Interviewer: The target is bacterial pyrimidine utilization protein C: MAFEPINPPQFPTPIAPYSAGAKAGNTVYVSGVLALGEGGAVLHVGDAAAQTRHVLEVIKTTLEAAGATMADVAMNHIFLKDLADYAAFNQVYAEYFPGAKPARYCIKCELVKPDCLVEIASVAHIG

The starting nanobody is: QVQLVESGGGLVQAGGSLRLSCAASGSSISDYYVGWYRQAPGKQRELVAVIYTSGSTRYADSVEGRSTISSDNAKNTVYLQLSSLKPEDTAVYYCNAVDEISSYHYLGNGYWGQGTQVTVSS

In silico complex, binder last:
């Protein structure tokens, strides 16, 4: 089997054709996460720090379901709607990666909903 | 902005069948991905079946071969036909509707019904 689908029990399995994460050997890929809630509502509108915290908590939960931790994250793909939010995003981000810093990139782009300010996709490697 | 009401649950003997209904109001169900989930006591909510806006379907392994999800757009209703029911199928069954864009994110980003109880006696 090329990979194991990872769907944390804390969340409903995605209705769209993807999993919350995928584990291939010792590598865990986490799907891009936005701060969305019930009814597709954007959470923490106007608050990039709170959206970042939500996103990273979901990533953490997904990694834990795969037997990984945030310390195993090797790469973060980061998408910001507005670079004015970079400092707020980065302050929260730093809380989640206090040790060795993973690779990352951060670009400015539109996200799938106008009030989404932050999206992150993580890749972790266990071992 | 869609409201969902599940119905068709009840008590059934093992080996029997049920058809669950998810009736939508406020919007056309055909604009949404619609999924059936179930939650047994003390267990996590799990995906059972999905029908996409294209009409294509997806099933959990636990019900594949003994379930059919379908839509009747004229009645604004999605159905889940369950057959060869087992006691392990006992759960509250929920439908969830999510527009395609919101479906990129799994954390409760759709509209949920209140659920309908299915109890399968041995």

Designer: All structures and effects here are computed rather than measured, with each design judged at its predicted interface.

Interviewer: Numbering each chain sequentially, what do the binder mutations p.Ser102Val and p.Tyr106Met do in CDR3?

Designer: The predicted effect is negative. Neither this candidate nor the starting nanobody is placed reliably on the target, so contacts cannot explain it. The start remains our template, the design to build on.

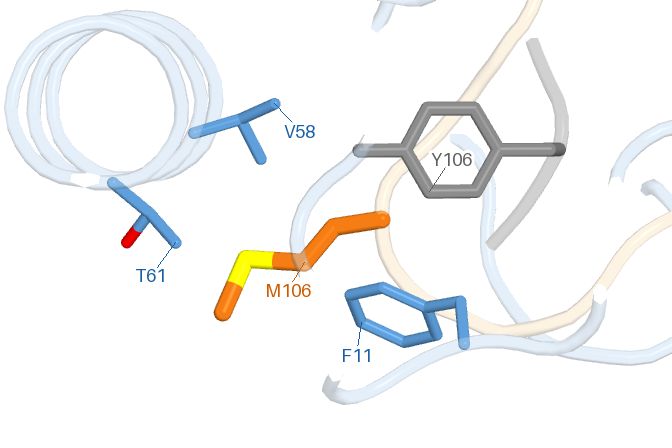
Binder p.Tyr106Met is overlaid near target Phe11, Val58 and Thr61, with the old side chain gray, the new orange and the target blue. Each close-up shows one of several predicted models, with close polar atoms joined by dashes; only those that persist from model to model count as bonds in the text.

Interviewer: What about p.Tyr106Met with p.Leu107Pro and p.Asn109Tyr?

Designer: That candidate is less likely to bind, by the model, and its position stays uncertain.

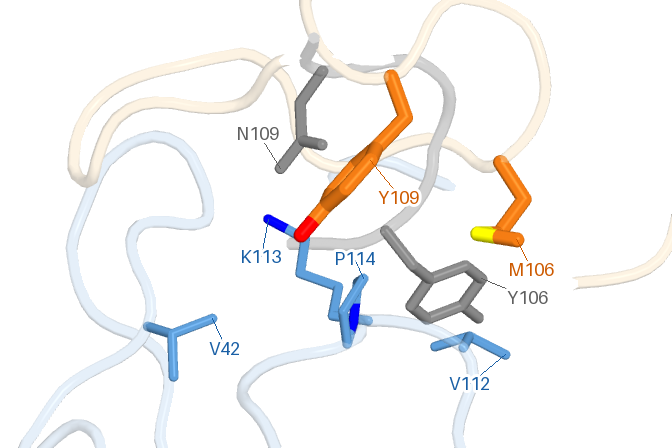
An overlay shows p.Tyr106Met and p.Asn109Tyr near target Val42, Val112 and Lys113.

Interviewer: And p.Arg58Asn in CDR2, with p.Ile101Phe and p.His105Tyr in CDR3?

Designer: They are expected to reduce affinity. The larger aromatic side chains bring no dependable docking.

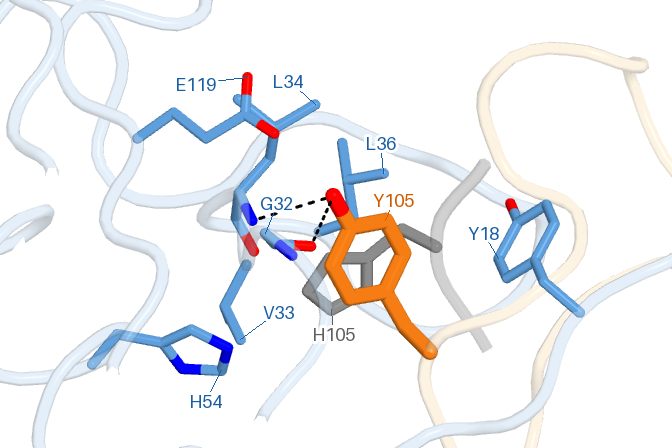
Binder p.His105Tyr appears with target Tyr18, Leu34 and Leu36.

Interviewer: Suppose CDR3 takes p.Ser102Trp, p.Ser103Trp and p.Tyr106Leu.

Designer: The predicted effect is negative. Despite the added hydrophobic bulk, there is no trustworthy interface to interpret.

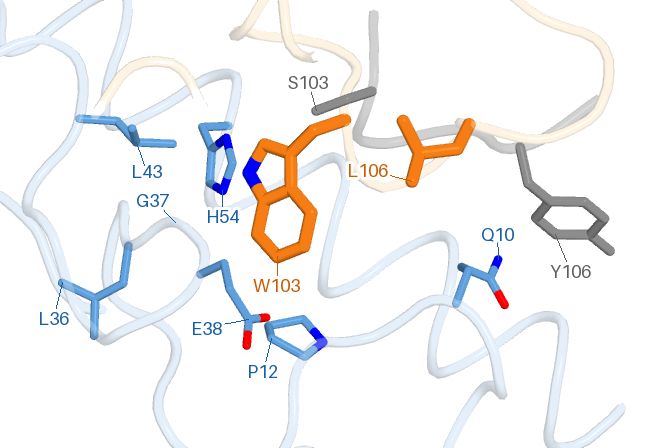
An overlay shows p.Tyr106Leu and p.Ser103Trp near target Pro12, Leu36 and Glu38.

Interviewer: How about p.Val50Ala in CDR2 and p.Val98Ser in CDR3?

Designer: Shrinking both valines makes binding less likely, by the model. Placement remains unresolved, and the template stands.

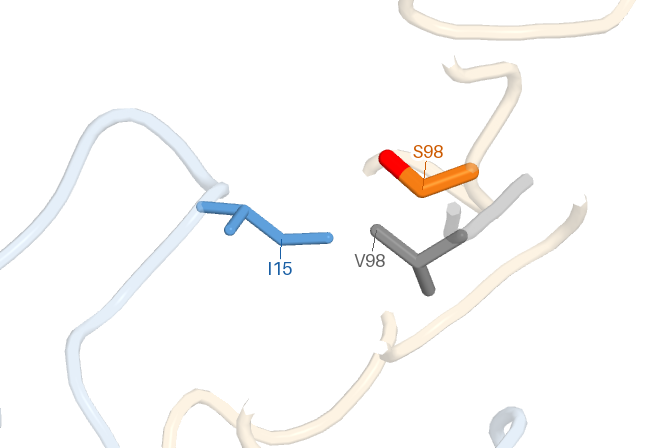
Binder p.Val98Ser appears with target Ile15.

Interviewer: What happens with p.His105Ser, p.Tyr106Met and p.Asn109Tyr?

Designer: The predicted effect is positive, and this becomes the template. CDR3 now docks credibly. Binder Ser105 and Met106 make backbone hydrogen bonds to target Tyr18. The serine rests against target Leu34 and Leu36, while the flexible, nonpolar methionine fits among target Ala20, Val33 and Val58. Binder Tyr109 meets target Pro12 and Glu38 and pairs its backbone with Gly39 and Gly40. No single mutation can take the credit.

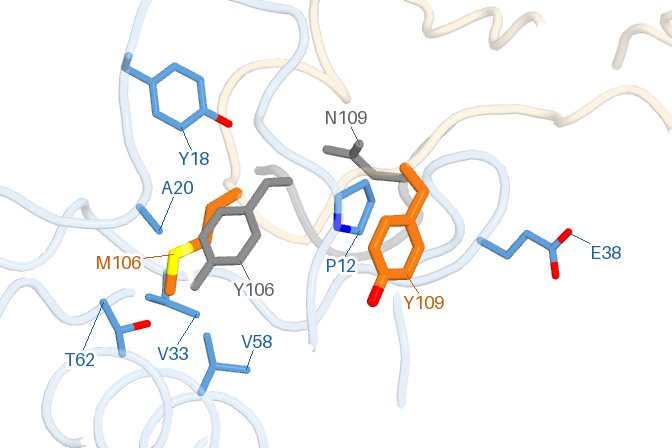
Binder p.Tyr106Met and p.Asn109Tyr appear with target Pro12, Tyr18, Val33 and Glu38.

Interviewer: Then p.Tyr33Asn in CDR1, with p.Ser102Met and p.Ser105Gln?

Designer: They are expected to reduce affinity sharply, and the docking becomes uncertain. In the template, binder Tyr33 leans on target Ile15, Ser102 hydrogen bonds to target Lys113, and Ser105 nestles by the target's leucines. Disturbing any of these could be responsible.

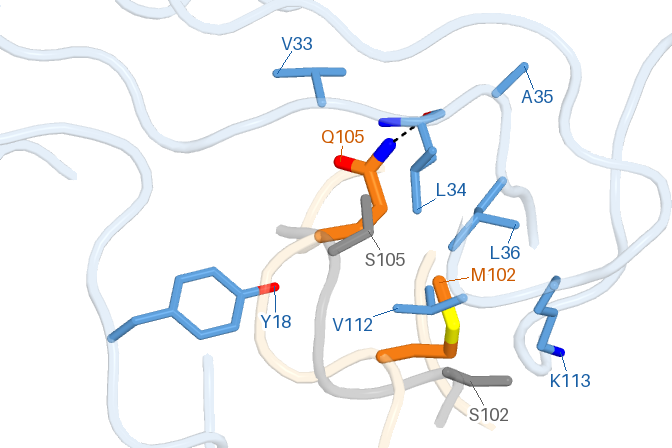
Binder p.Ser105Gln and p.Ser102Met appear with target Tyr18, Leu34 and Lys113.

Interviewer: What of p.Tyr104Gly, p.Leu107Val and p.Tyr111Asn?

Designer: Binding is far less likely, by the model, with no reliable placement. All three shrink CDR3 side chains at the interface: Tyr104 against target Val112, Leu107 against target Phe11, His54 and Val58, and Tyr111 against target Gly39. Lost packing is a plausible cause.

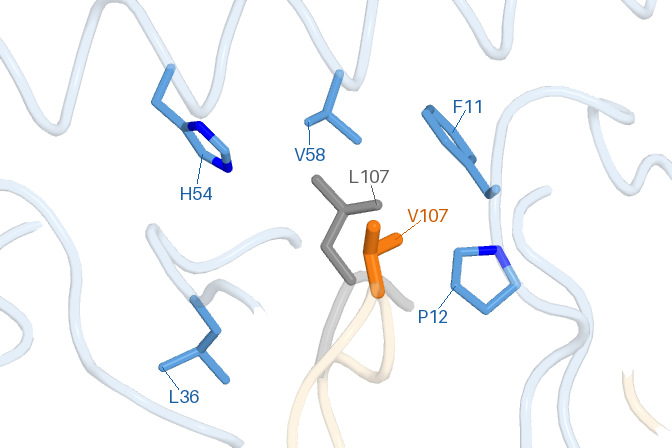
Binder p.Leu107Val appears with target Phe11, His54 and Val58.

Interviewer: And p.Tyr33Arg with p.Tyr111Leu?

Designer: The predicted effect is strongly negative, and the binding position is again unclear. The rings covering target Ile15 and Gly39 are both gone, and charged arginine probably suits a nonpolar isoleucine poorly.

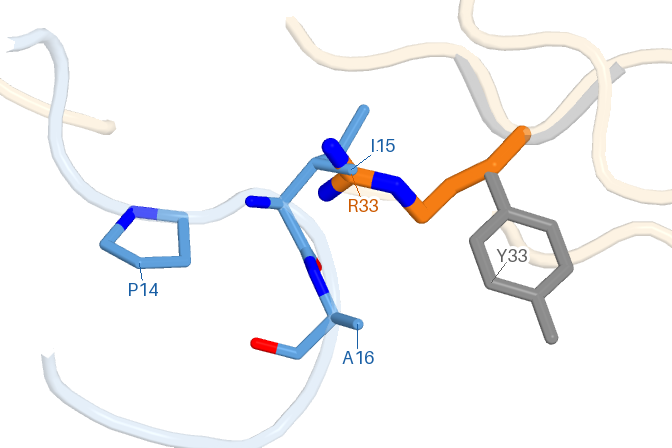
Binder p.Tyr33Arg is overlaid near target Pro14, Ile15 and Ala16.

Interviewer: How do p.Arg58Trp, p.Leu107Pro and p.Gly108Ala fare?

Designer: They are expected to enhance affinity and join the template. Binder Trp58 makes no lasting contact, whereas arginine hydrogen bonds to the backbone of target Ile15 and Ala16. Binder Pro107 keeps leucine's contact with target Phe11, and Ala108 grazes target Tyr18 instead of Leu36 and Gly37.

Binder Met106 trades its bond to target Tyr18 for backbone pairing with Gly32 and Leu34, and binder Ser105 gains a bond to target Glu119, though Tyr109 loses its bond to target Gly39. Proline and alanine may stiffen the loop in a useful shape, but neither is isolated here.

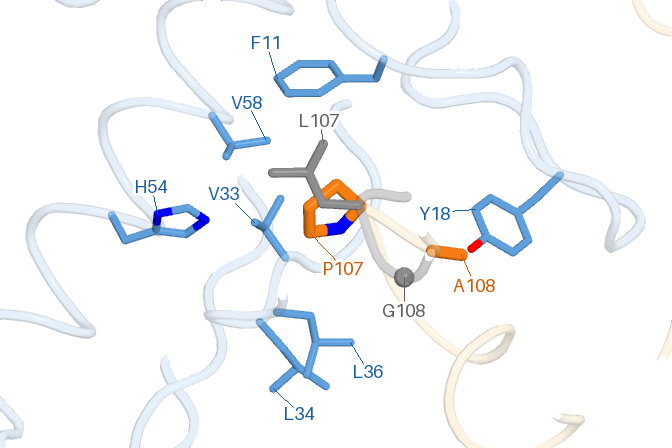
Binder p.Leu107Pro and p.Gly108Ala appear with target Phe11, Tyr18 and Leu36.

Interviewer: What does p.Ser103Ala do alone?

Designer: It makes binding more likely, by the model, and is kept. Either residue bonds to target Tyr18 through its backbone, so the hydroxyl seems dispensable. Binder Tyr104 shifts from target Val112 onto Ala16, Pro17 and Tyr18, which may outweigh binder Ser105 losing target Leu34 and Glu119.

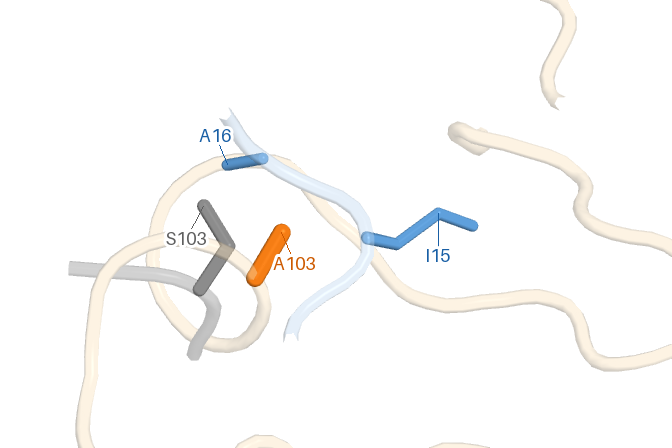
Binder p.Ser103Ala appears with target Ile15 and Ala16.

Interviewer: And p.Val98Ile with p.Tyr109Ser?

Designer: The predicted effect is positive, so both enter the template. Binder position 109 gives up packing against target Pro12 and Leu36 through Glu38 for backbone hydrogen bonds with Gly39 and Gly40. A small side chain may let the backbones approach. Binder Ile98 only brushes target Ile15, where valine sits snugly, but framework Leu47 now reaches that residue. The mutations' contributions cannot be separated.

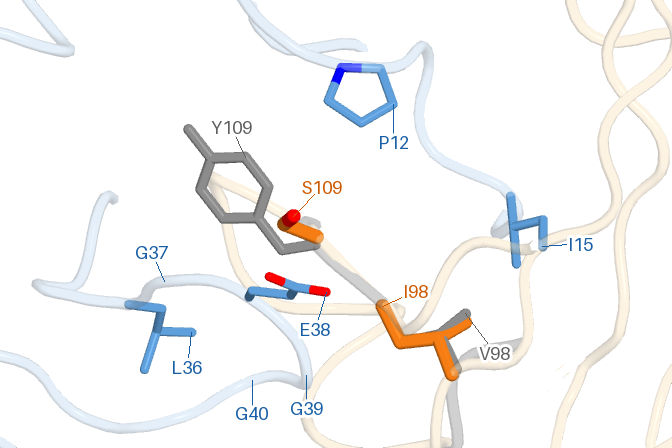
Binder p.Tyr109Ser and p.Val98Ile appear with target Ile15, Gly39 and Gly40.

Interviewer: What about p.Ala103Gly, p.Pro107Thr and p.Tyr111His?

Designer: They are expected to reduce affinity greatly. Binder Gly103 keeps the bond to target Tyr18, and Thr107 even adds one to the backbone of target Leu36. However, binder His111 scarcely reaches target Gly39, Tyr104 leaves target Ala16 and Pro17, and Leu47 leaves target Ile15. A looser loop could be to blame.

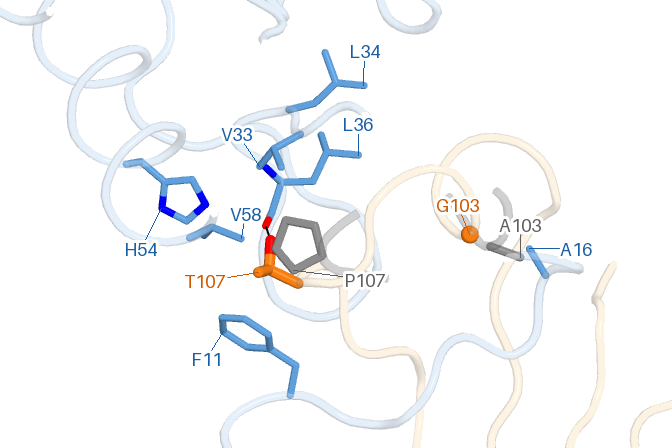
Binder p.Pro107Thr and p.Ala103Gly appear with target Phe11, Ala16 and Leu36.

Interviewer: And p.Tyr52Ile in CDR2?

Designer: The predicted effect is about neutral, so the template keeps tyrosine. Its hydrogen bond to the backbone of target Ile15 disappears, as does binder Leu47's contact there, suggesting that neither is essential.

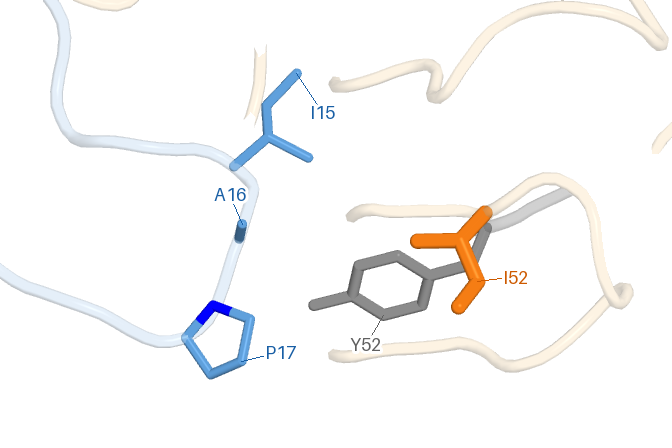
Binder p.Tyr52Ile appears with target Ile15, Ala16 and Pro17.

Interviewer: What comes of p.Tyr33Gly with p.Ala108Ile?

Designer: This candidate is much less likely to bind, by the model, and cannot be placed with confidence. Glycine removes the ring on target Ile15, while isoleucine may crowd a spot where alanine just skims target Pro12 and Tyr18. Either could matter.

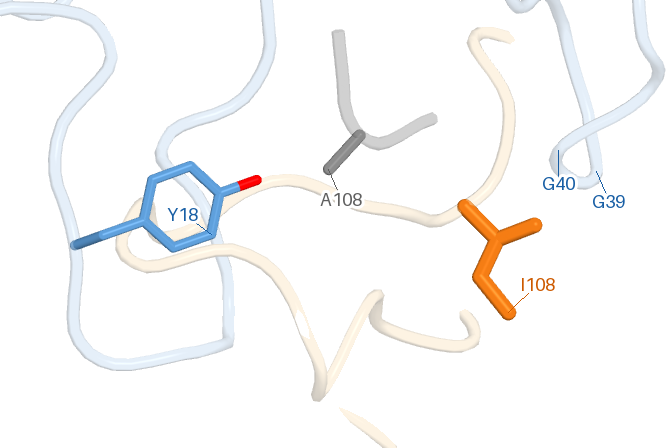
Binder p.Ala108Ile is overlaid near target Tyr18, Gly39 and Gly40.

Interviewer: And p.Pro107Val by itself?

Designer: The predicted effect is negative, so proline stays. Valine keeps target Phe11 and adds Val58, and neighboring binder residues gain contacts with target Leu36 and Tyr18. Yet binder Met106 loses target Phe11 and its backbone pairing with Leu34. Proline's value probably lies in positioning that methionine.

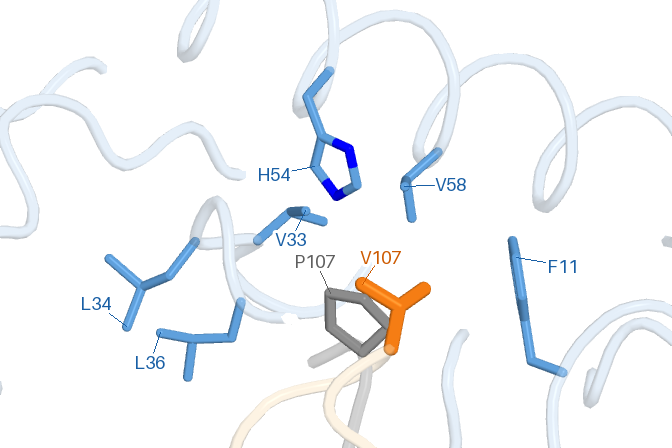
Binder p.Pro107Val appears with target Phe11, Leu34 and Val58.

Interviewer: Which design is best overall?

Designer: The template carrying p.Arg58Trp, p.Val98Ile, p.Ser103Ala, p.His105Ser, p.Tyr106Met, p.Leu107Pro, p.Gly108Ala and p.Asn109Ser. By the model, it is far more likely to bind than the start, and its interface is confidently predicted.

Its sequence is: QVQLVESGGGLVQAGGSLRLSCAASGSSISDYYVGWYRQAPGKQRELVAVIYTSGSTWYADSVEGRSTISSDNAKNTVYLQLSSLKPEDTAVYYCNAIDEISAYSMPASGYWGQGTQVTVSS

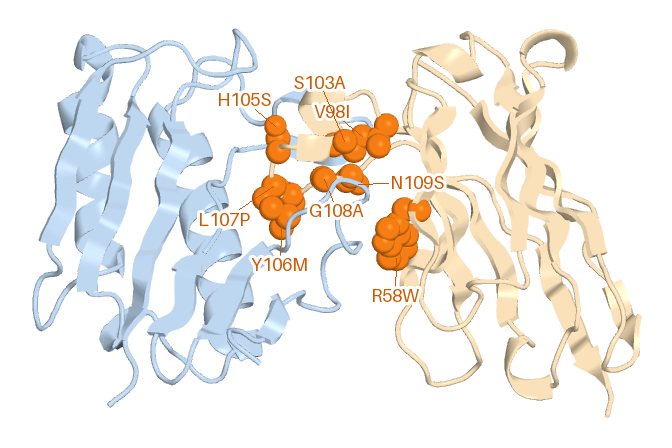
The whole complex shows the target pale blue, the binder pale orange and the mutated side chains as orange spheres.

Interviewer: What does this target want from a binder?

Designer: The predictions favor a CDR3 that bonds through its backbone: Ala103 to target Tyr18, Met106 to target Leu34, and Ser109 and Gly110 to the target's Gly39 region. They favor methionine at 106 against target Phe11, Tyr18 and Ala20, rigid proline at 107, and small side chains at 103, 105, 108 and 109. Among these, only Ala103 and Pro107 are supported by single mutations.

Around that core, binder Tyr33, Leu47 and Val50 cover target Ile15, Tyr104 covers target Ala16 and Pro17, and Tyr111 covers target Gly39. Framework Tyr37 and Trp112 meet target Pro12, and polar Ser102 bonds to target Lys113.

The predictions disfavor replacing the binder's tyrosines at 33, 104 and 111 or enlarging its small loop residues, though that evidence comes from combined mutations. Extra side-chain contacts appear not to pay when they disturb the loop's fit.